# An antibody Fv against an Aliarcobacter response regulator

The starting design is an antibody Fv that lies across an acidic helix of its target, a response regulator from Aliarcobacter.

Target: MHFSKQNVLIVEDDIETLEIMTEVFEPIFFKVYQAKDGYEAIENFQKNKIDVILCDINIPKLNGLDVVNNIRKANNDVVIIMVSAYSDSETLLKALNSVIQGYIVKPITSNKVKNILEKIDYHQNKDHPNQKIKLNDFITLDLLNSSS

Starting Fv: VH: QVQLQQSDAELVKPGASVKISCKASGYTFTYFGMHWAKQKPEQGLEWIGYISMFFSISKYNEKFKGKATLTADKSSSTAYMQLNSLTSEDSAVYFCKRSRYAHWGQGTTLTVSS VL: DIQMTQSPASLSVSVGETVTITCRASENIYNDVAWYQQKQGKSPQLLVYAASNLGDGVPSRFSGSGSGTQYSLKINSLQSEDFGSYYCQHDLKPSYTFGGGTRLEIK

Backbone model:
């Protein structure tokens, strides 16, 4: 899988965090879409081809959990990753395992990003666990270089 | 607010090397990449390359591979561009630029004269 | 690499006129284009980002538009301080190429 051909939606109401997340993920994905609240998140998801959602739990209007539930009513294929503060309940995040494919706890670090990208790839490509994945021109995960 | 302060103008001999600095303040240096651009008066702006402190990688315009080397010092929030094997064609103003919202340094004039 | 073809290369106009500068990308850049103004001896300054968003403190006589491969910067009712050089740049993927620039001069 090549993330540079995929689009990501980042849902975050804190402008500084949204800028940081956009900067971090922009070189990885083809296009980064931004939403500052739950209604914008749903609108962007409906108007654009979104392959991955990174959604903060605490956002205004329609919170992150409601966004997830709304999207899952009609789409079970999009990969959803929750973004949480350290103070958010780990038990709540784990209870979402049936509807989300992972979570990342702030602050964002390069290791956390690499780990979540591997989880996203695993979900999208369960039949190819050992294939080499080129994330973009800057980053390559080498799982297996093969013709299969 | 966001500021990018570049080192002073340089006058150097052909064949020498120079290292231009770009000190950042007003934001979290390690999350944002730093771009570099060259401007000769009659050629407009050329993109040289980009350094990501977050991923510890650099990307270069093919034209500048071997000419430019991009580095950074996270502890001083300073990005660097080294230019090697200088010729008169390297005489230009060089800018650093943050990757988002396009904050620019003030420019560093490099003059290469024999 | 994505090429940015900017036109015109230069333009001689009077104060009060309306100016349009265009930039064509060699492929879809999904509105990932910025416009910069550069006055002689100064660093470039952001005018427009993401095709149509004005930068902070930019006068409303500036506007950006476009989609796909075609983008424009419009200056309504040109002022004397608007003379200088203008550049587009895409920020979709490396290399982040600039347009060739437009020199806007007093007629």
């Amino acid at each position: 899988m090549h993330f540079s051909k995929q689009n990501v939606l980042i849902v975050e109401d804190d402008i500084e965090t949204l800028e940081i997340m956009t900067e971090v993920f922009e070189p990885i994905f083809f296009k980064v879409y931004q939403a500052k609240d739950g209604y914008e998140a749903i609108e962007n998801f409906q108007k654009n081809k979104i392959d991955v959602i990174l959604c903060d739990i605490n956002i205004p209007k329609l919170n992150g959990l409601d966004v997830v539930n709304n999207i899952r009513k009609a789409n079970n294929d999009v990969v959803i990753i929750m973004v949480s503060a350290y103070s958010d309940s780990e038990t709540l995040l784990k209870a979402l395992n049936s509807v989300i494919q992972g979570y990342i706890v702030k602050p964002i670090t390069s290791n956390k990003v690499k780990n979540i990208l591997e989880k996203i790839d695993y979900h999208q490509n369960k039949d190819h666990p050992n294939q080499k994945i080129k994330l973009n021109d800057f980053i390559t995960l080498d799982l297996l270089n093969s013709s299969s | 607010q966001v500021q990018l302060q570049q080192s002073d103008a340089e006058l150097v001999k052909p064949g020498a090397s120079v290292k231009i600095s770009c000190k950042a303040s007003g934001y979290t240096f390690t999350y944002f990449g730093m771009h570099w651009a060259k401007q000769k008066p009659e050629q407009g702006l050329e993109w040289i390359g980009y350094i990501s402190m977050f991923f510890s990688i650099s990307k270069y315009n093919e034209k500048f591979k071997g000419k430019a080397t991009l580095t950074a010092d996270k502890s001083s929030s300073t990005a660097y561009m080294q230019l090697n094997s200088l010729t008169s064609e390297d005489s230009a103003v060089y800018f650093c630029k943050r990757s988002r919202y396009a904050h620019w340094g003030q420019g560093t004039t490099l003059t290469v004269s024999s | 690499d994505i090429q940015m073809t900017q036109s015109p290369a230069s333009l001689s106009v009077s104060v009060g006129e309306t100016v349009t500068i265009t930039c064509r990308a060699s492929e879809n850049i999904y509105n990932d284009v910025a416009w910069y103004q550069q006055k002689q001896g100064k660093s470039p300054q952001l005018l427009v980002y993401a095709a149509s968003n004005l930068g902070d403190g930019v006068p409303s006589r500036f506007s950006g538009s476009g989609s796909g491969t075609q983008y424009s910067l419009k200056i309504n009712s040109l002022q004397s301080e608007d003379f200088g050089s203008y550049y587009c740049q895409h920020d979709l993927k490396p290399s982040y190429t600039f347009g060739g620039g437009t020199r806007l001069e007093i007629k």

HC and LC mark the binder's heavy and light chains, each numbered sequentially, and unprefixed residues are the target's. All structures and binding effects here come from computed models, not measurements.

CDR-H1 and CDR-H3 meet the helix at E19, E23 and E26. From CDR-H2, HC F54 and HC F55 cover a hydrophobic patch around V24, I28 and V113, while the light chain reaches F30 and K31 just past the helix. Each design is built on the baseline, the best so far, and replaces it only if predicted to bind better.

## Design 1: HC F32Y + HC S99G

HC F32, in CDR-H1, rests against E19, I20 and E23, and HC S99, in CDR-H3, hydrogen-bonds to E23. Together the substitutions raise predicted affinity, and both enter the baseline.

The tyrosine keeps the ring's packing and adds a hydrogen bond to E19. Glycine gives up the serine's bond, but the neighbouring HC R100 backbone now bonds to E23, perhaps because the loop can settle differently. Either change could be responsible.

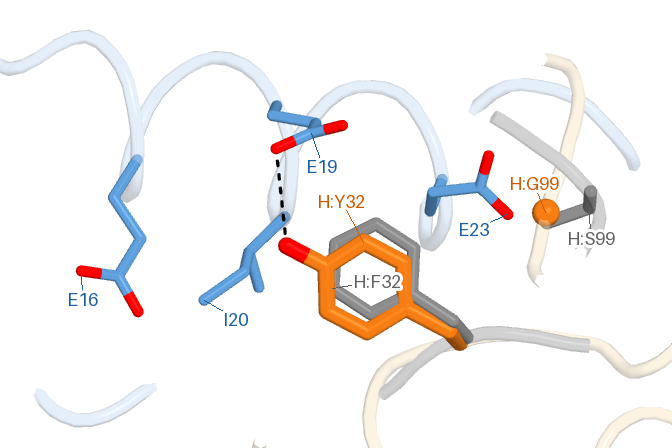
HC F32Y + HC S99G beside E16, E19, I20 and E23, with old side chains gray, new ones orange and target residues blue. These views use one predicted model apiece and draw its polar contacts as dashes; the description keeps to bonds found in a majority of the models.

## Design 2: HC R100V + LC D32E

HC R100 lies along E26, and LC D32, in CDR-L1, forms a salt bridge with K31. With these substitutions, engagement will likely be severely impaired.

Valine keeps the backbone bond to E23 but loses E26. The glutamate still pairs with K31, yet also comes close to E26. Removing a positive charge while pushing a negative one toward that acid is probably unfavorable.

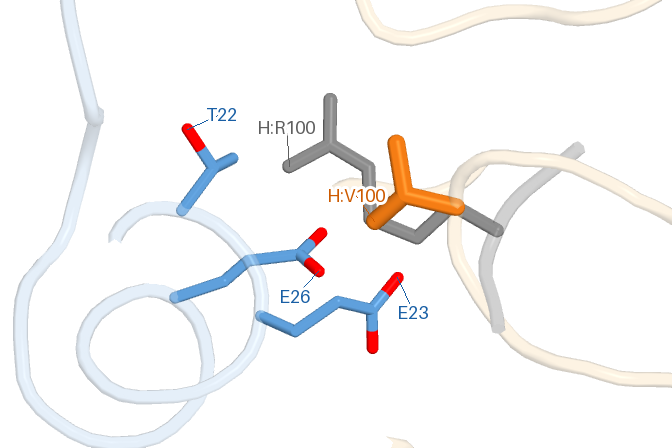
HC R100V with T22, E23 and E26.

## Design 3: HC R98H + LC Y30E

HC R98, in CDR-H3, pairs with E19. LC Y30, in CDR-L1, leans on F30 and K31 and makes a backbone hydrogen bond to K31. The modelled variant appears to be a much weaker binder.

The shorter, mostly neutral histidine makes no lasting contact, and HC Y32 also loses E19. Glutamate retains only the backbone bond. Both the lost salt bridge and the lost ring packing could matter.

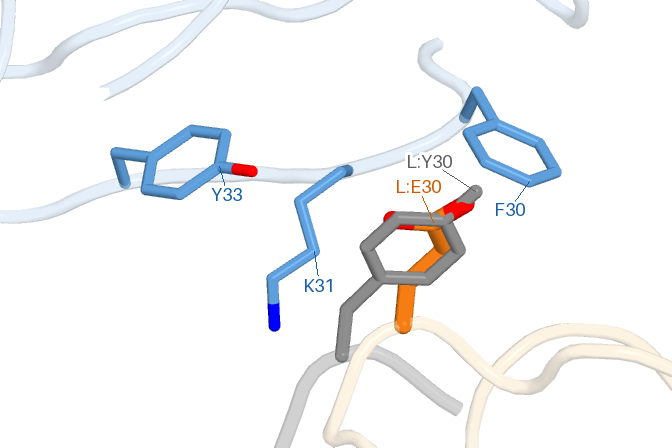
LC Y30E with F30, K31 and Y33.

## Design 4: HC Y31D + LC Y30T

HC Y31, in CDR-H1, covers I20 and hydrogen-bonds to the I108 backbone, while LC Y30 sits against F30 and K31. Relative to the baseline, this pair is predicted to make a far poorer binder.

Aspartate only grazes I20 and E23, threonine contacts Y33 instead, and the Fv shifts. Small polar side chains apparently cannot replace these rings, and an acid is a poor neighbour for this helix.

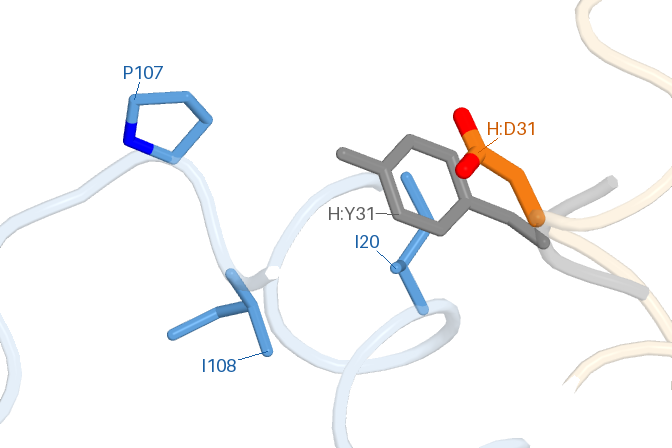
HC Y31D with I20, P107 and I108.

## Design 5: HC G99L + LC Y96G

HC G99 hardly meets E23, and LC Y96, in CDR-L3, hydrogen-bonds to E26. Next to the baseline, the variant is expected to bind worse.

Leucine now presses on E23, while the new glycine leaves E26 alone and HC R100 loses its packing there too. Trading a polar partner at one carboxylate for a hydrocarbon at another plausibly explains the drop.

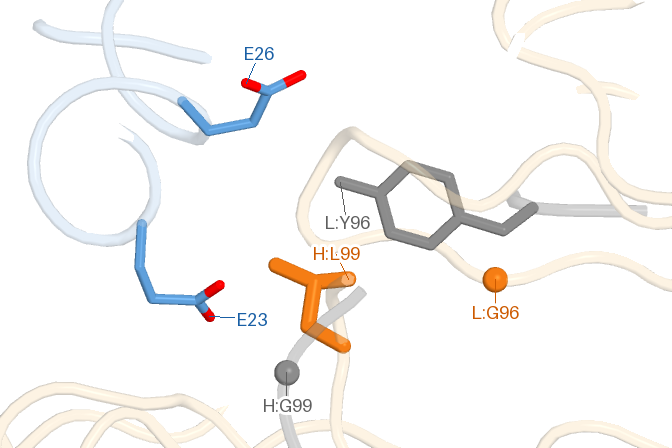
HC G99L + LC Y96G with E23 and E26.

## Design 6: HC F55D + HC K59S

HC F55 sits on V24, I28 and V113, whereas HC K59, also in CDR-H2, has no persistent contact in the baseline. After these substitutions, the binder is predicted to bind far more loosely.

No reliable pose emerges, so new contacts cannot be read. I suspect the aspartate, which would be costly to bury in a hydrophobic patch.

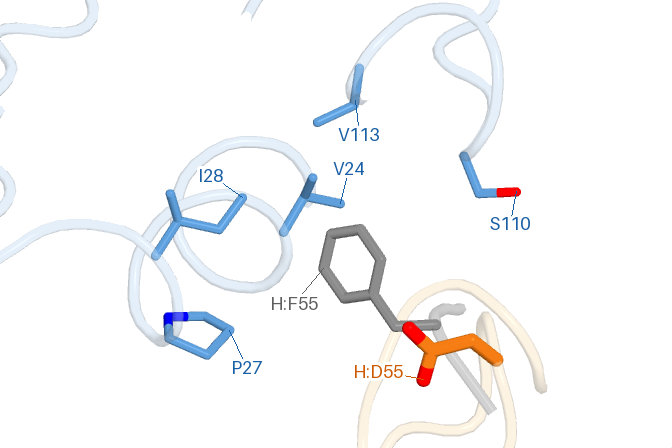
HC F55D, laid onto the baseline's pose, with V24, P27, I28, S110 and V113.

## Design 7: HC Y31V + HC G33V

HC Y31 spans I20 and the I108 backbone, and HC G33 just brushes E23. The pair sharply lowers predicted affinity.

HC V31 still touches I20 but has no hydroxyl for I108. HC V33 lies against E23, and HC Y32 loses its packing there and its bond to E19. Added bulk may be crowding CDR-H1 against the helix.

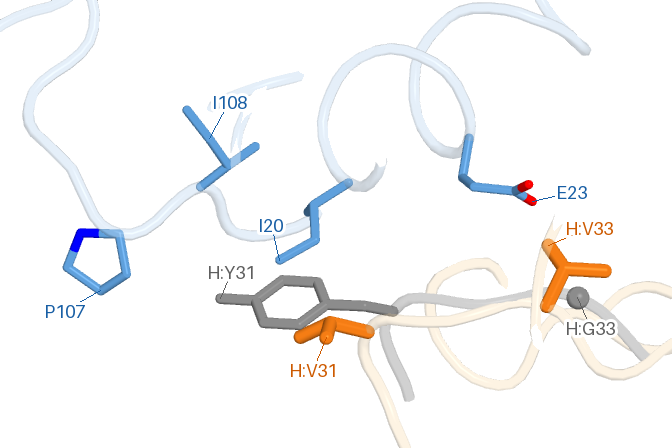
HC Y31V + HC G33V with I20, E23, P107 and I108.

## Design 8: HC F54S + HC G99R

HC F54 nestles among V24, I108, T109, S110 and V113, while HC G99 scarcely reaches E23. With this pair, engagement is expected to be badly impaired.

The model cannot place the Fv with confidence. Serine would leave most of the ring's space empty, and arginine, despite its suitable charge, may be too large here.

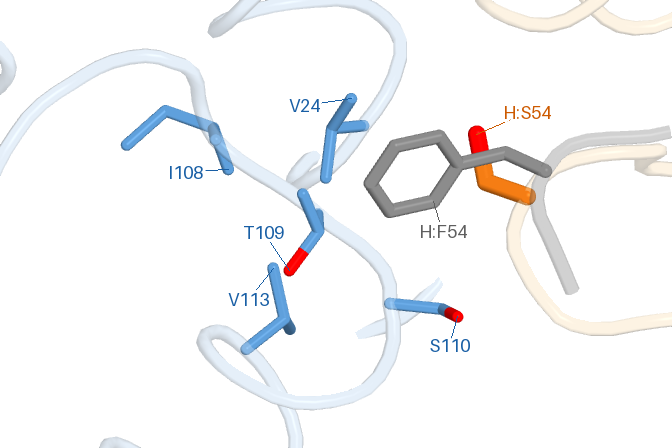
HC F54S with V24, I108, T109, S110 and V113.

## Design 9: HC Y32M + LC D91P

HC Y32 lies over E19, I20 and E23 and bonds to E19. LC D91, in CDR-L3, makes only glancing contact with E26. In the modelled complex, the variant looks a much weaker binder.

Methionine touches the same residues without the hydrogen bond, proline makes no stable contact, and the pose moves. The flat ring may seat CDR-H1 better than a flexible chain, or proline may distort CDR-L3.

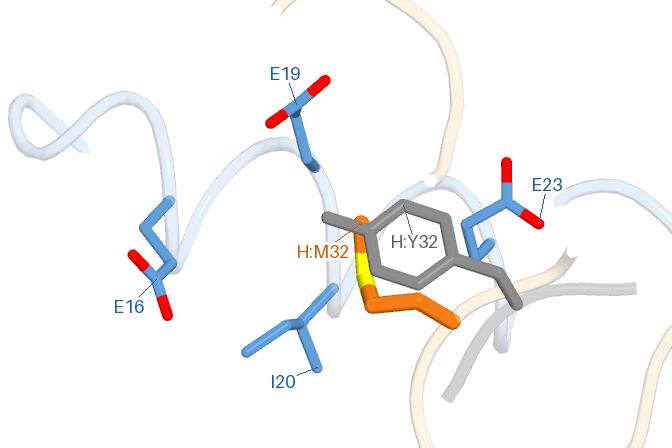
HC Y32M with E16, E19, I20 and E23.

## Design 10: HC F55W + LC Y96R

HC F55 contacts V24, I28 and V113, and LC Y96 donates a hydrogen bond to E26. These substitutions are predicted to make a better binder than the baseline, and both are carried forward.

Tryptophan extends the packing to P27, S110 and K114, and hydrogen-bonds to the V24 backbone. Arginine forms a salt bridge with E26, as LC K93 now does too. A larger ring suits the hydrophobic patch and a cation suits the acid, though their contributions cannot be separated.

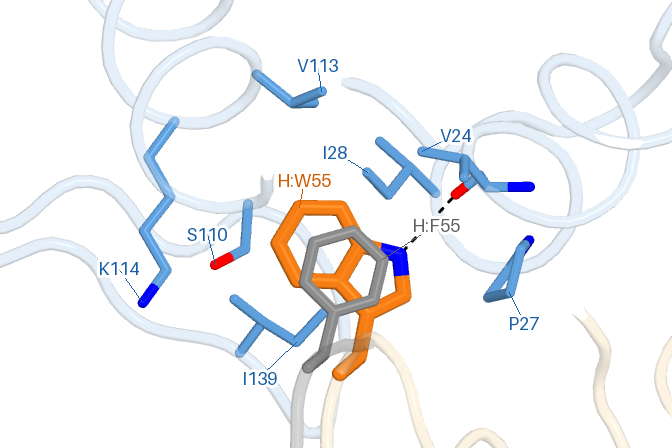
HC F55W with V24, P27, I28, S110, V113, K114 and I139.

## Design 11: HC T30I + LC P94T

Neither HC T30, in CDR-H1, nor LC P94, in CDR-L3, consistently touches the target. The variant is predicted to bind about as well as the baseline, which stays.

Isoleucine makes no lasting contact either. Threonine picks up P27, but LC K93 loses its salt bridge to E26 and its bond to the F30 backbone, so gains and losses may cancel.

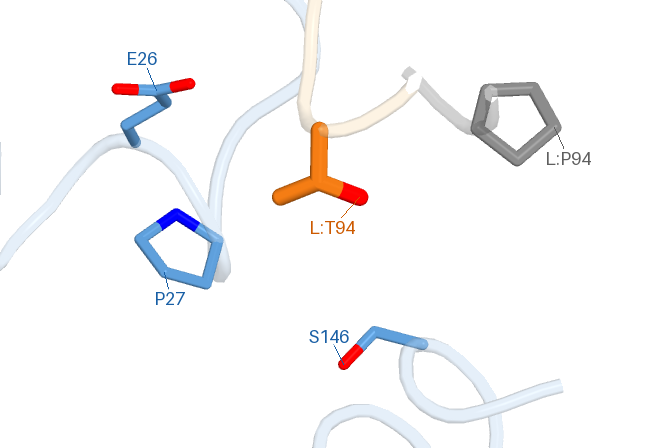
LC P94T with E26, P27 and S146, the old binder laid onto the new pose.

## Design 12: HC K59I + LC D32Q

HC K59 has no regular partner on the target, while LC D32 pairs with K31. After this change, the model suggests looser binding.

Isoleucine stays out of contact, and glutamine reduces the salt bridge to a neutral hydrogen bond. Lost charge pairing may contribute, but CDR-H1 and HC R98 also lose polar contacts, which the local changes do not readily explain.

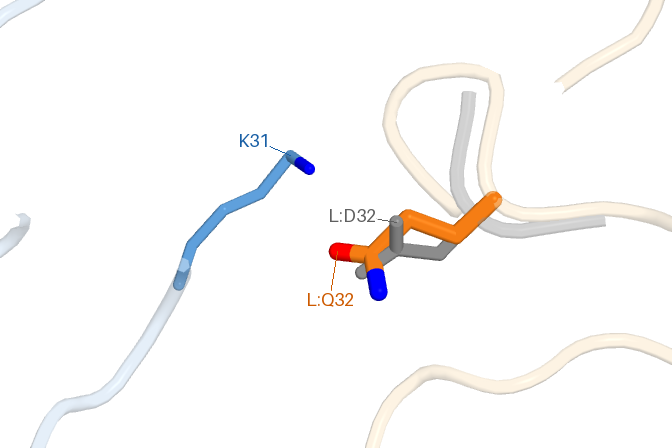
LC D32Q with K31.

## Design 13: HC Y32D + LC D32E

HC Y32 covers E19, I20 and E23, and LC D32 holds K31. This combination greatly lowers predicted affinity.

The glutamate keeps the K31 salt bridge, but the new aspartate barely reaches E23 and HC R98 lets go of E19. Replacing a ring with an acid among target glutamates is the likelier cause, although LC D32E also featured in design 2's decline.

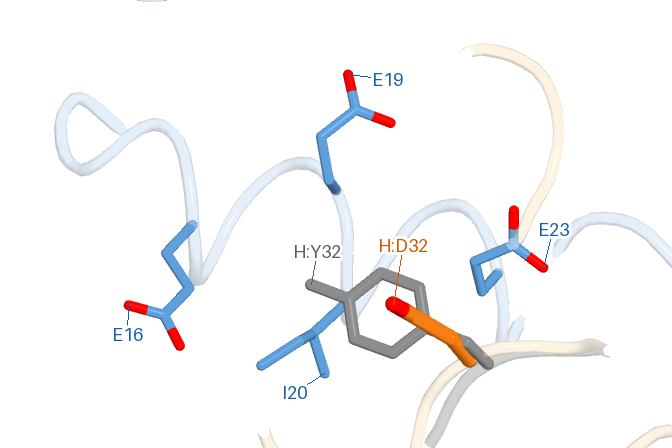
HC Y32D with E16, E19, I20 and E23.

## Design 14: HC F54S + HC W55F

HC F54 and HC W55 share V24, S110 and V113, with the tryptophan also reaching P27, I28 and K114. With both replaced, predicted engagement is heavily impaired.

No dependable pose is found. Earlier baselines docked with phenylalanine at HC 55, and design 8 also lost its pose with HC F54S, so suspicion falls mainly on the serine.

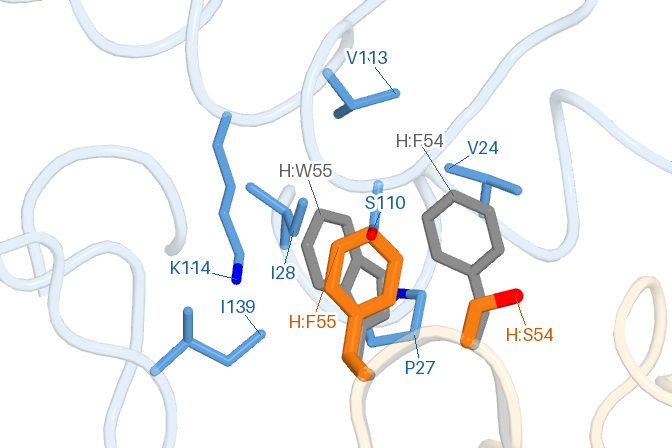
HC F54S + HC W55F, laid onto the baseline's pose, with V24, P27, I28, S110, V113, K114 and I139.

## Design 15: HC R100Y + LC Y30V

HC R100 runs along E26 and bonds to E23 through its backbone, while LC Y30 rests on F30 and K31. As modelled, the variant seems a weaker binder.

Tyrosine contacts T22 and E23 and hydrogen-bonds to E26, and valine trades F30 for Y33. The Fv shifts and CDR-H1 loses its bonds to I108 and E19, probably outweighing the new contacts.

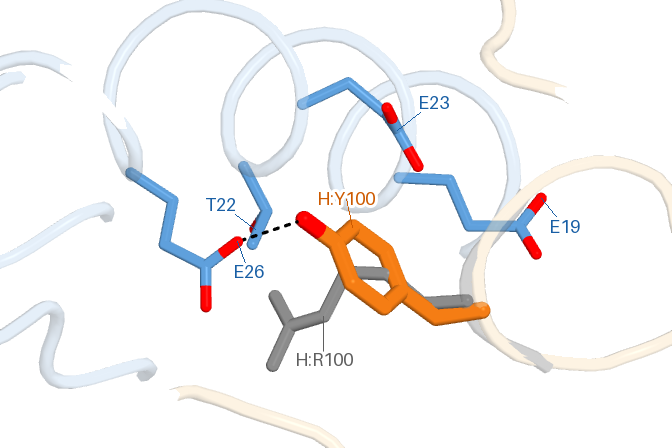
HC R100Y with E19, T22, E23 and E26, the old binder laid onto the new pose.

## Design 16: HC Y32F + HC I57T

HC Y32 bonds to E19 while lying on the helix, and HC I57, in CDR-H2, just skims P27. The pair gives a binder predicted to be roughly equivalent, so the baseline stands.

Phenylalanine keeps the packing without the hydrogen bond, and threonine makes no firm contact. The ring therefore seems to matter more than its hydroxyl, hinting that HC S99G helped in design 1.

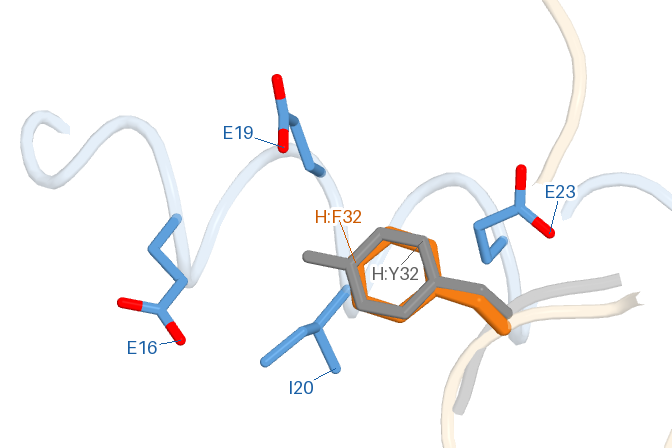
HC Y32F with E16, E19, I20 and E23.

## What this target wants

The best overall is design 10, carrying HC F32Y + HC S99G + HC F55W + LC Y96R and predicted to bind far better than the start.

Final Fv: VH: QVQLQQSDAELVKPGASVKISCKASGYTFTYYGMHWAKQKPEQGLEWIGYISMFWSISKYNEKFKGKATLTADKSSSTAYMQLNSLTSEDSAVYFCKRGRYAHWGQGTTLTVSS VL: DIQMTQSPASLSVSVGETVTITCRASENIYNDVAWYQQKQGKSPQLLVYAASNLGDGVPSRFSGSGSGTQYSLKINSLQSEDFGSYYCQHDLKPSRTFGGGTRLEIK

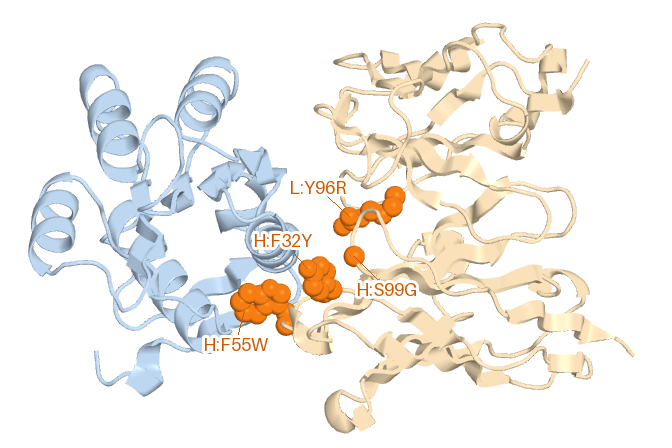
The final complex, target pale blue and binder pale orange, with side chains that differ from the start as orange spheres.

Because substitutions came in pairs, preferences at single positions are inferences. The predictions favor large aromatics on the V24, I28 and V113 patch, namely HC F54 and HC W55. They also favor HC Y31 between I20 and I108, tyrosine or phenylalanine at HC 32, and LC Y30 against F30 and K31.

Charges are best matched, with HC R98 facing E19, LC D32 facing K31, and HC R100, LC K93 and LC R96 around E26. Glycines at HC 33 and HC 99 appear to let the loops approach E23, while HC 30, HC 57 and LC 94 look more tolerant.

The models argue against swapping the contact rings for small side chains, adding bulk beside E23, and placing acids against the glutamate-rich helix or the hydrophobic patch.